Mutating an antibody Fv against the DM10 domain of EF-hand domain-containing family member C2

The target was the DM10 domain of EF-hand domain-containing family member C2 from Danio rerio.

Target sequence: DKQVLCFDAYFNEAVPQRREEKYRVRKCKIYFYLEDDTIQVVEPEFKNSGIPQGTLIRRHRIPLPAPKDDCFYNVHHFNINQEVLFYSRNFMITDCDPFTRNFLVKMG

Starting Fv, numbered sequentially along each chain: VH: QVQLQESGPGLVKPSETLSLTCTVSGFSVSSYDWHWVRQAPGKGLEWLGVIYYDGNTIYNTPFTSRLTISVDTSKNQFSLKLSSVTAADTAVYYCARELALYLDHWGQGTLVTVSS VL: EIVLTQSPDFQSVTPKEKVTITCRASQSVFIFLHWYQQKPDQSPKLLIKHATELVSGIPSRFSGSGSGTDFTLTINSLEAEDAATYYCQQGLDERPTFGQGTKLEIK

Co-folded model of the target and the binder:
Amino acid sequence: DKQVLCFDAYFNEAVPQRREEKYRVRKCKIYFYLEDDTIQVVEPEFKNSGIPQGTLIRRHRIPLPAPKDDCFYNVHHFNINQEVLFYSRNFMITDCDPFTRNFLVKMG
Amino acid sequence: QVQLQESGPGLVKPSETLSLTCTVSGFSVSSYDWHWVRQAPGKGLEWLGVIYYDGNTIYNTPFTSRLTISVDTSKNQFSLKLSSVTAADTAVYYCARELALYLDHWGQGTLVTVSS
Amino acid sequence: EIVLTQSPDFQSVTPKEKVTITCRASQSVFIFLHWYQQKPDQSPKLLIKHATELVSGIPSRFSGSGSGTDFTLTINSLEAEDAATYYCQQGLDERPTFGQGTKLEIK
């Protein structure tokens, strides 16, 4: 039985300079696949857009940041209120679904 | 340091199978994802396919029926076979390692000419 | 298939000038846009990964910017050794693609 953990997360993205400089918060979902430790990040459909959201990071094993970049993320790196650095982007984990919450509690 | 070296015949007759091998040193071939890319003379880079660390493959759409990528872990090598070649398959063939969704190491390339 | 369109196709440049090459993707590739340099009779060499990250050993005159669909490679003070063809490549999709290339020549 293939099980997938689902986390709610966000990252900040600087809007290109010129005129009205600012940043924006982008909400996303992080899927952690327990069968092979692969990770997928998607941006869900937002209100009023009507446009389906797509993949931000396709499913693959993601290395830990330097200097541990010869290792990959595993399930123990994911919890609510933790940040994960996927390449150049920092993702803040804010919540998870009930299955994932129960899994994290059992894991200790 | 990772080093990649392509090898194989430089001349292949039309309708036959082009067969190349990439020898990997510095790391285990089973630890990364490996790509083949080619470049026809005077043209740009064309991605052919990938073999993932778990043995799964994805091929560029035009090559799906003709291309096979495989791995030999005992020799620390991965290979390309392209069947039914024509003059249009004349190119420099590169092997490359994928790290973090980019190709960080490339072989030096080997020219394969398809000619009678 | 994600199509990458580079601009310009060719540019003849004077040393020490600033050079800008653009790459536009047909759909968002987030940060997974990479730049390669290829000198004649050589294999491609990775310059910039993940849109903006300079690869170790690459001169600091090279920089990258952009996210989503519009990306730029900049050479702030061109040197003669930078004469080469430059390619962008997206890695977001399971089938990566390359731009058509931009050839830089020295005047």

Every structure and every judgment about binding below was predicted by computation, and none was measured.

(1) The light-chain mutations H50M, E53W and G91Q were together expected to hurt binding severely. In the parent sequence, H50 of CDR-L2 lay against target Y87, E53 grazed target Y87 and S88, and G91 of CDR-L3 made a backbone hydrogen bond to target R58. The variant could not be placed reliably on the target. Losing the histidine ring or crowding the glycine site may have contributed, but the effects could not be separated.

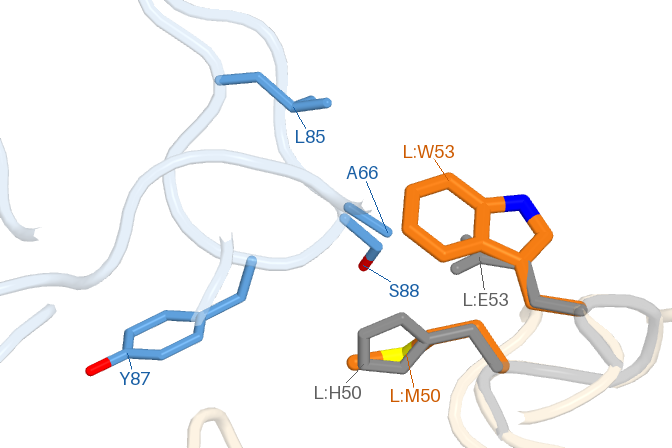
Light-chain E53W and H50M are shown near target L85, Y87 and S88, with the old binder laid onto the new pose, old side chains gray, new ones orange and target residues blue. Each close-up shows one of several predicted models, with close polar atoms joined by dashes; some don't hold up in repeat predictions, and the text doesn't count them.

(2) Heavy-chain Y53R and I58E, both in CDR-H2, were expected to make little difference. Y53 had rested on target R61. In a shifted pose, R53 lay against target D36 and T38, close to the like charge of R61, while heavy-chain position 58 still had no lasting contact. Heavy-chain D54 gained a salt bridge to target R59, but heavy-chain S31 lost its backbone hydrogen bond to R61. Such gains and losses apparently cancelled, and the parent sequence was kept.

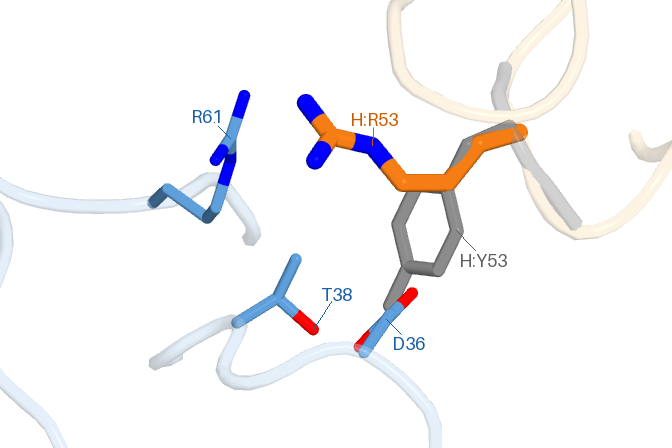
Heavy-chain Y53R is shown with target D36, T38 and R61, the old binder overlaid on the new pose.

(3) Combining heavy-chain G55E and A100P with light-chain E53Q was expected to hurt badly. Of the original residues, only A100 in CDR-H3 had made firm contact, against target Y87. Proline restricts the backbone and removes its amide hydrogen, so it may have distorted this loop, although no dependable pose emerged to confirm that.

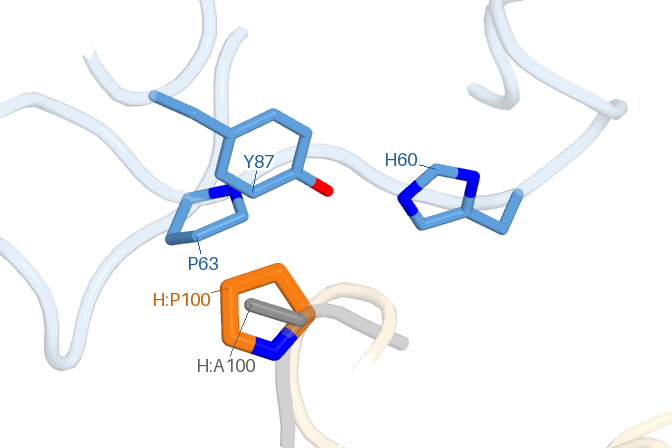
Heavy-chain A100P is shown with target H60, P63 and Y87.

(4) A variant carrying heavy-chain Y53W and L101S and light-chain G91Y was expected to hurt binding greatly. The original residues had engaged target R61, H60 and R58, respectively, and the new binding mode was uncertain. Serine offers less nonpolar surface than leucine, and tyrosine needs far more room than glycine, so both lost packing and crowding were plausible causes.

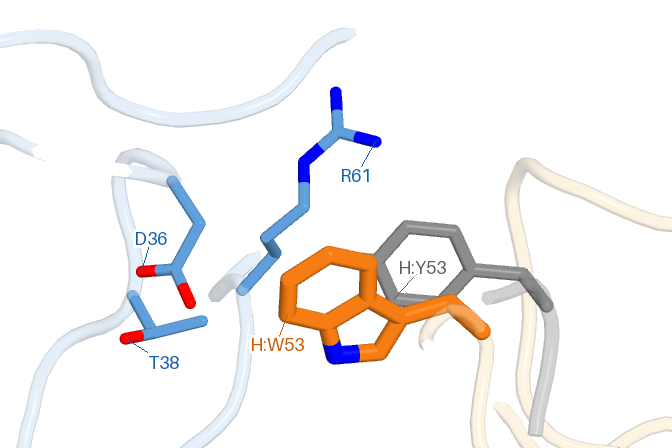
Heavy-chain Y53W appears beside target D36, T38 and R61.

(5) Light-chain I31Y, E53T and E94W were expected neither to help nor to hurt. The Fv nevertheless adopted a different pose. Position 31 exchanged its contact with target R89 for packing and a hydrogen bond with target Y10, and T53 had no steady partner. Whereas E94 had skimmed target R58, the broad ring of W94 met target K27, P44, F46 and I51. The new contacts brought no predicted advantage, and the mutations were dropped.

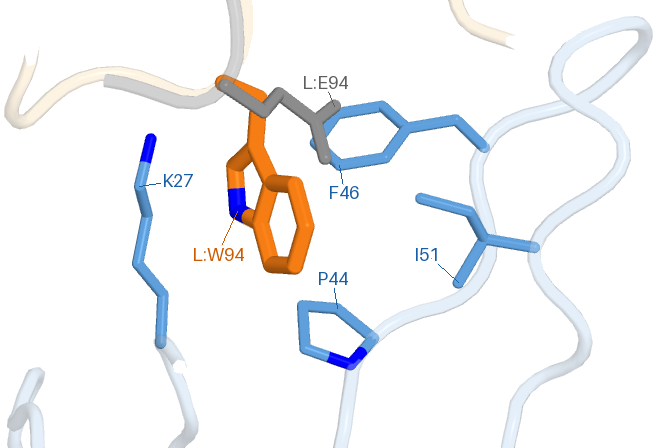
Light-chain E94W is shown among target K27, P44, F46 and I51, the old binder overlaid on the new pose.

(6) Heavy-chain A100H, together with light-chain I31Q and L92K, was expected to hurt substantially. Each mutation put a polar or charged group in place of a nonpolar side chain, where A100 had touched target Y87, I31 target R89 and L92 target L56. Disrupted packing was a reasonable inference, but without a trustworthy model of the complex no single site could be blamed.

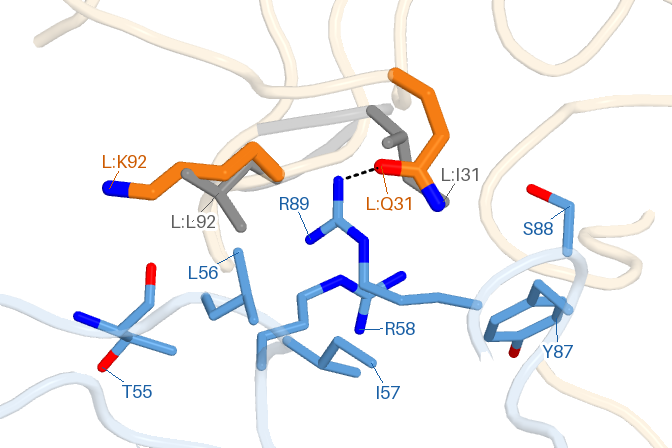
Light-chain L92K and I31Q are shown with target T55 to R58 and Y87 to R89.

(7) Heavy-chain Y52L and light-chain L92Q were together expected to help. Y52 had only brushed target R58, and L52 made no lasting contact. Q92 retained the backbone hydrogen bond to R58 and replaced leucine's packing on target L56 with hydrogen bonds to the backbone of target T55 and L56. A glutamine amide can both donate and accept such bonds, which probably suited this stretch of main chain, although neither mutation was tested alone. Both entered the parent sequence.

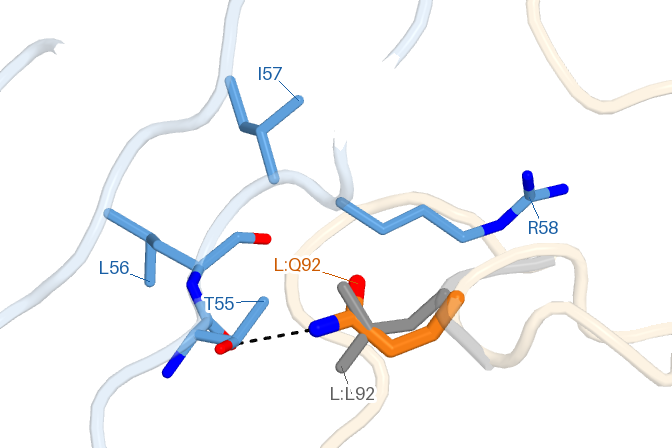
Light-chain L92Q appears beside target T55, L56, I57 and R58.

(8) Heavy-chain Y53D and L101A with light-chain E53Q were expected to hurt sharply. In the new parent sequence, Y53 leaned on target R61, L101 lay against target R58 and H60, and E53 was peripheral. No convincing pose was found. Aspartate might have seemed a natural partner for R61, but any attraction may have been outweighed by shortening the heavy-chain packing residues.

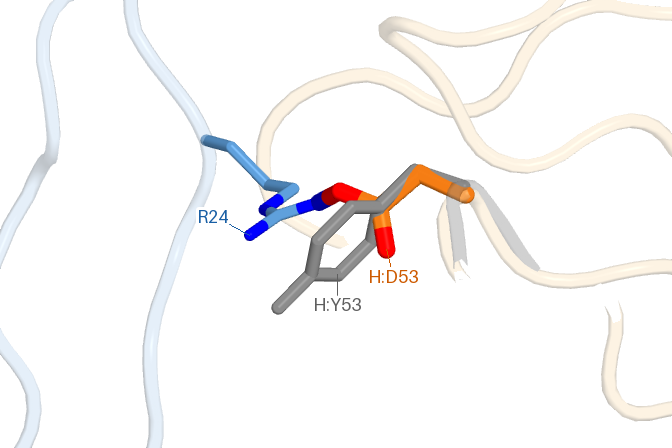
Heavy-chain Y53D is shown with target R24, the old binder overlaid on the new pose.

(9) The single light-chain mutation D93E was expected to leave binding much as it was. E93 kept the backbone hydrogen bond to target R58, an interaction that need not depend on side-chain length. Light-chain F30 lost contact with target I57, and light-chain Q92 lost its bond to R58, without evident cost. The parent sequence kept D93.

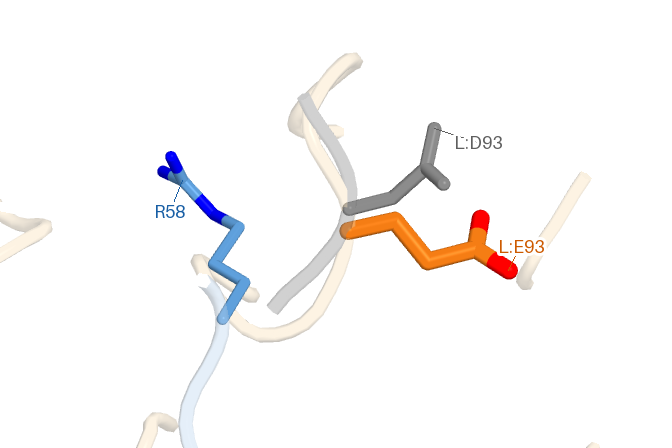
Light-chain D93E is shown next to target R58.

(10) Introducing heavy-chain Y53W with light-chain F30V and H50I was expected to hurt severely. F30 of CDR-L1 had spanned target F11, L56, I57 and R89, while H50 had met target Y87 and Y53 target R61. The variant's position on the target was unresolved. Branched aliphatic side chains may have been poor substitutes for the flat light-chain rings, although the tryptophan could also have contributed.

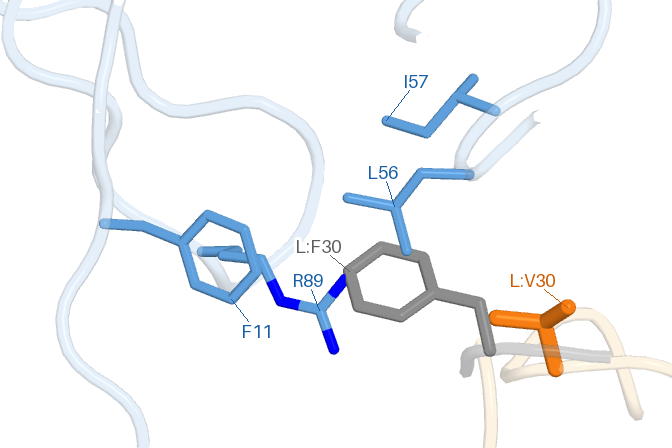
Light-chain F30V is shown among target F11, L56, I57 and R89.

(11) Little change was expected from heavy-chain D54N and light-chain P96L. Neither site had held a steady contact, and the new residues only grazed target D36 and R58, respectively. Heavy-chain Y32 gained contact with target F72, and heavy-chain Y53 with D36, but light-chain F30 parted from target I57 and light-chain D93 lost its bond to R58. The exchange seemed roughly even, and the parent sequence stood.

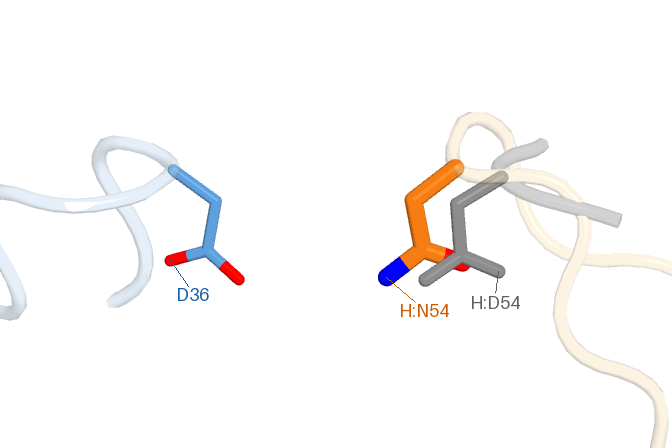
Heavy-chain D54N appears beside target D36.

(12) Light-chain I31E, made alone, was expected to hurt greatly. In the parent sequence, I31 only lightly touched target Y87, S88 and R89, yet the variant had no reliable pose. Such slight contacts did not explain the size of the loss. Possibly the carboxylate was costly to shield from water here, even with an arginine nearby.

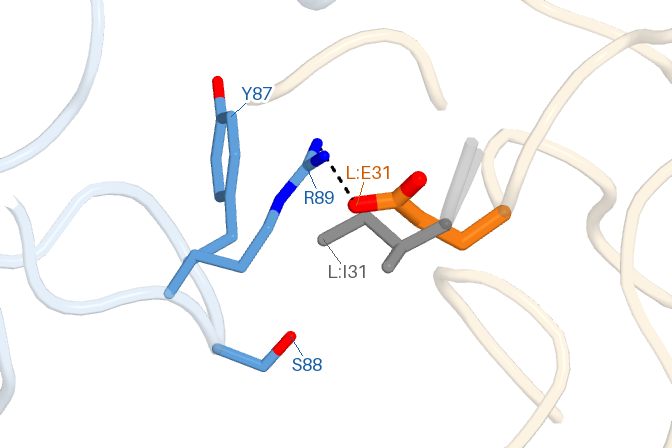
Light-chain I31E is shown with target Y87, S88 and R89.

(13) Light-chain E53Y, G91Y and Q92K were expected to hurt badly. E53 had been marginal, but G91 and Q92 had tied CDR-L3 to target T55, L56 and R58 through hydrogen bonds. No credible complex was obtained. Lysine cannot reproduce the bonding pattern of an amide, and tyrosine may have crowded the loop, although neither explanation was tested separately.

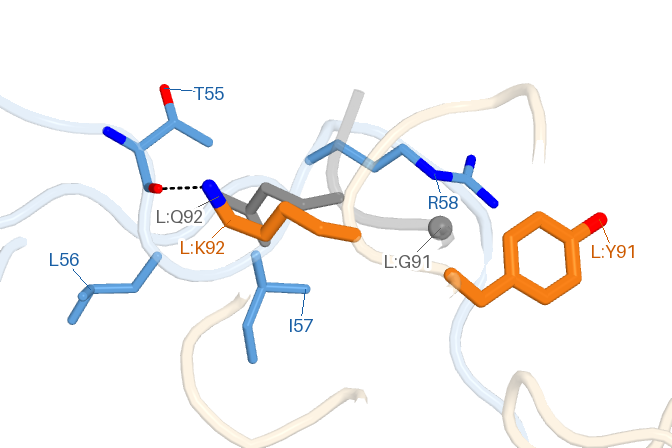
Light-chain Q92K and G91Y are shown along target T55, L56, I57 and R58.

(14) Heavy-chain Y53K, made alone, was expected to help. K53 gave up the tyrosine's contact with target R61 and found no steady partner, so its own contacts did not explain the gain. Elsewhere, light-chain I31 settled against target Y87 and light-chain S67 hydrogen-bonded to target R89, while heavy-chain S31 and light-chain D93 lost their backbone bonds to the target. The benefit may therefore have been indirect. K53 was carried into the parent sequence.

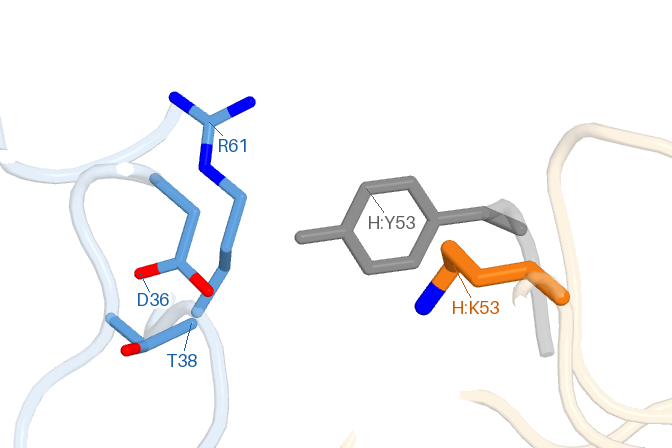
Heavy-chain Y53K is shown with target D36, T38 and R61.

(15) Heavy-chain S30R, K53R and Y102A were together expected to help. Positions 30 and 102 had no lasting target contact before or after, whereas R53 lay against target R61 despite their shared charge, as flat guanidinium groups sometimes can. Heavy-chain S31 regained its bond to R61 and heavy-chain L99 reached target F72, while light-chain F30 and S67 lost target F11 and R89, respectively. Arginine at position 53 had also appeared in the neutral variant 2 and was never tested alone, so the credit belonged to the set. All three mutations were kept.

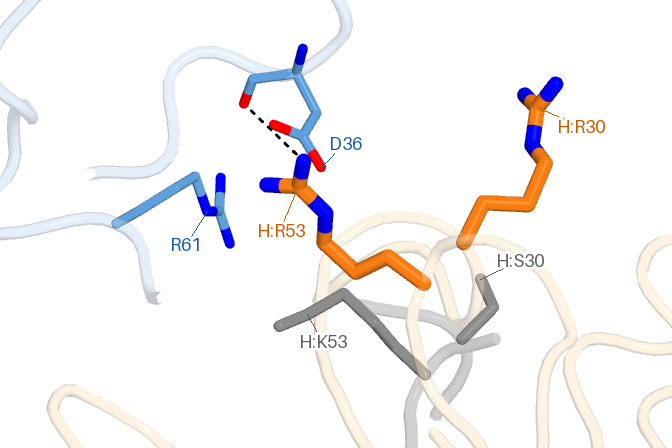
Heavy-chain K53R and S30R are shown with target D36 and R61.

The best design overall was variant 15, which differed from the start by heavy-chain S30R, Y52L, Y53R and Y102A and light-chain L92Q. Together these were expected to help binding greatly, although the interface was predicted with only moderate confidence.

Final Fv: VH: QVQLQESGPGLVKPSETLSLTCTVSGFSVRSYDWHWVRQAPGKGLEWLGVILRDGNTIYNTPFTSRLTISVDTSKNQFSLKLSSVTAADTAVYYCARELALALDHWGQGTLVTVSS VL: EIVLTQSPDFQSVTPKEKVTITCRASQSVFIFLHWYQQKPDQSPKLLIKHATELVSGIPSRFSGSGSGTDFTLTINSLEAEDAATYYCQQGQDERPTFGQGTKLEIK

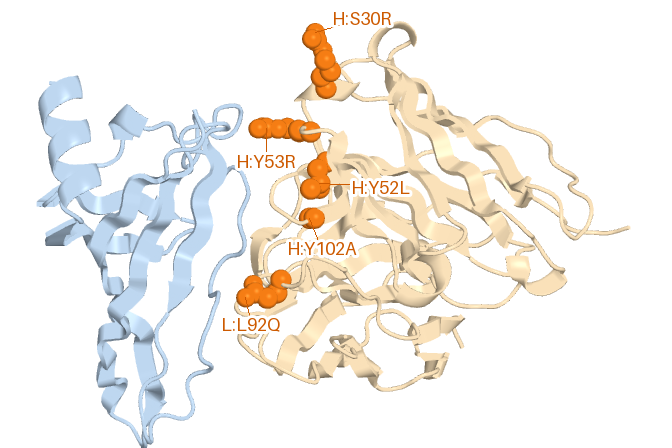
The whole final complex is shown with the target pale blue, the binder pale orange and the side chains that differ from the start as orange spheres.

The predictions favored a binder that met target T55 to R61 with hydrogen bonds and surrounded them with packing. Target R58 was central, forming a salt bridge with heavy-chain E98 and backbone hydrogen bonds with light-chain G91, Q92 and D93. The favored CDR-L3 had glycine at 91 and a neutral amide at 92, and tolerated either acidic residue at 93.

Around target L56, I57, Y87 and R89, the models favored rings at light-chain 30, 32 and 50, with nonpolar isoleucine at 31. Heavy-chain L99, A100 and L101 supplied aliphatic contacts to target F72, P63, Y87, R58 and H60. Near target R61, lysine at heavy-chain 53 was preferred to tyrosine, and arginine served in the best design, so charge matching alone was a poor guide.

The clearest change to avoid was glutamate at light-chain 31. The predictions also disfavored combinations that enlarged light-chain G91, put lysine at light-chain 92, removed the rings at light-chain 30 or 50, replaced heavy-chain A100 or L101, or put tryptophan or aspartate at heavy-chain 53, although none of these was tested on its own.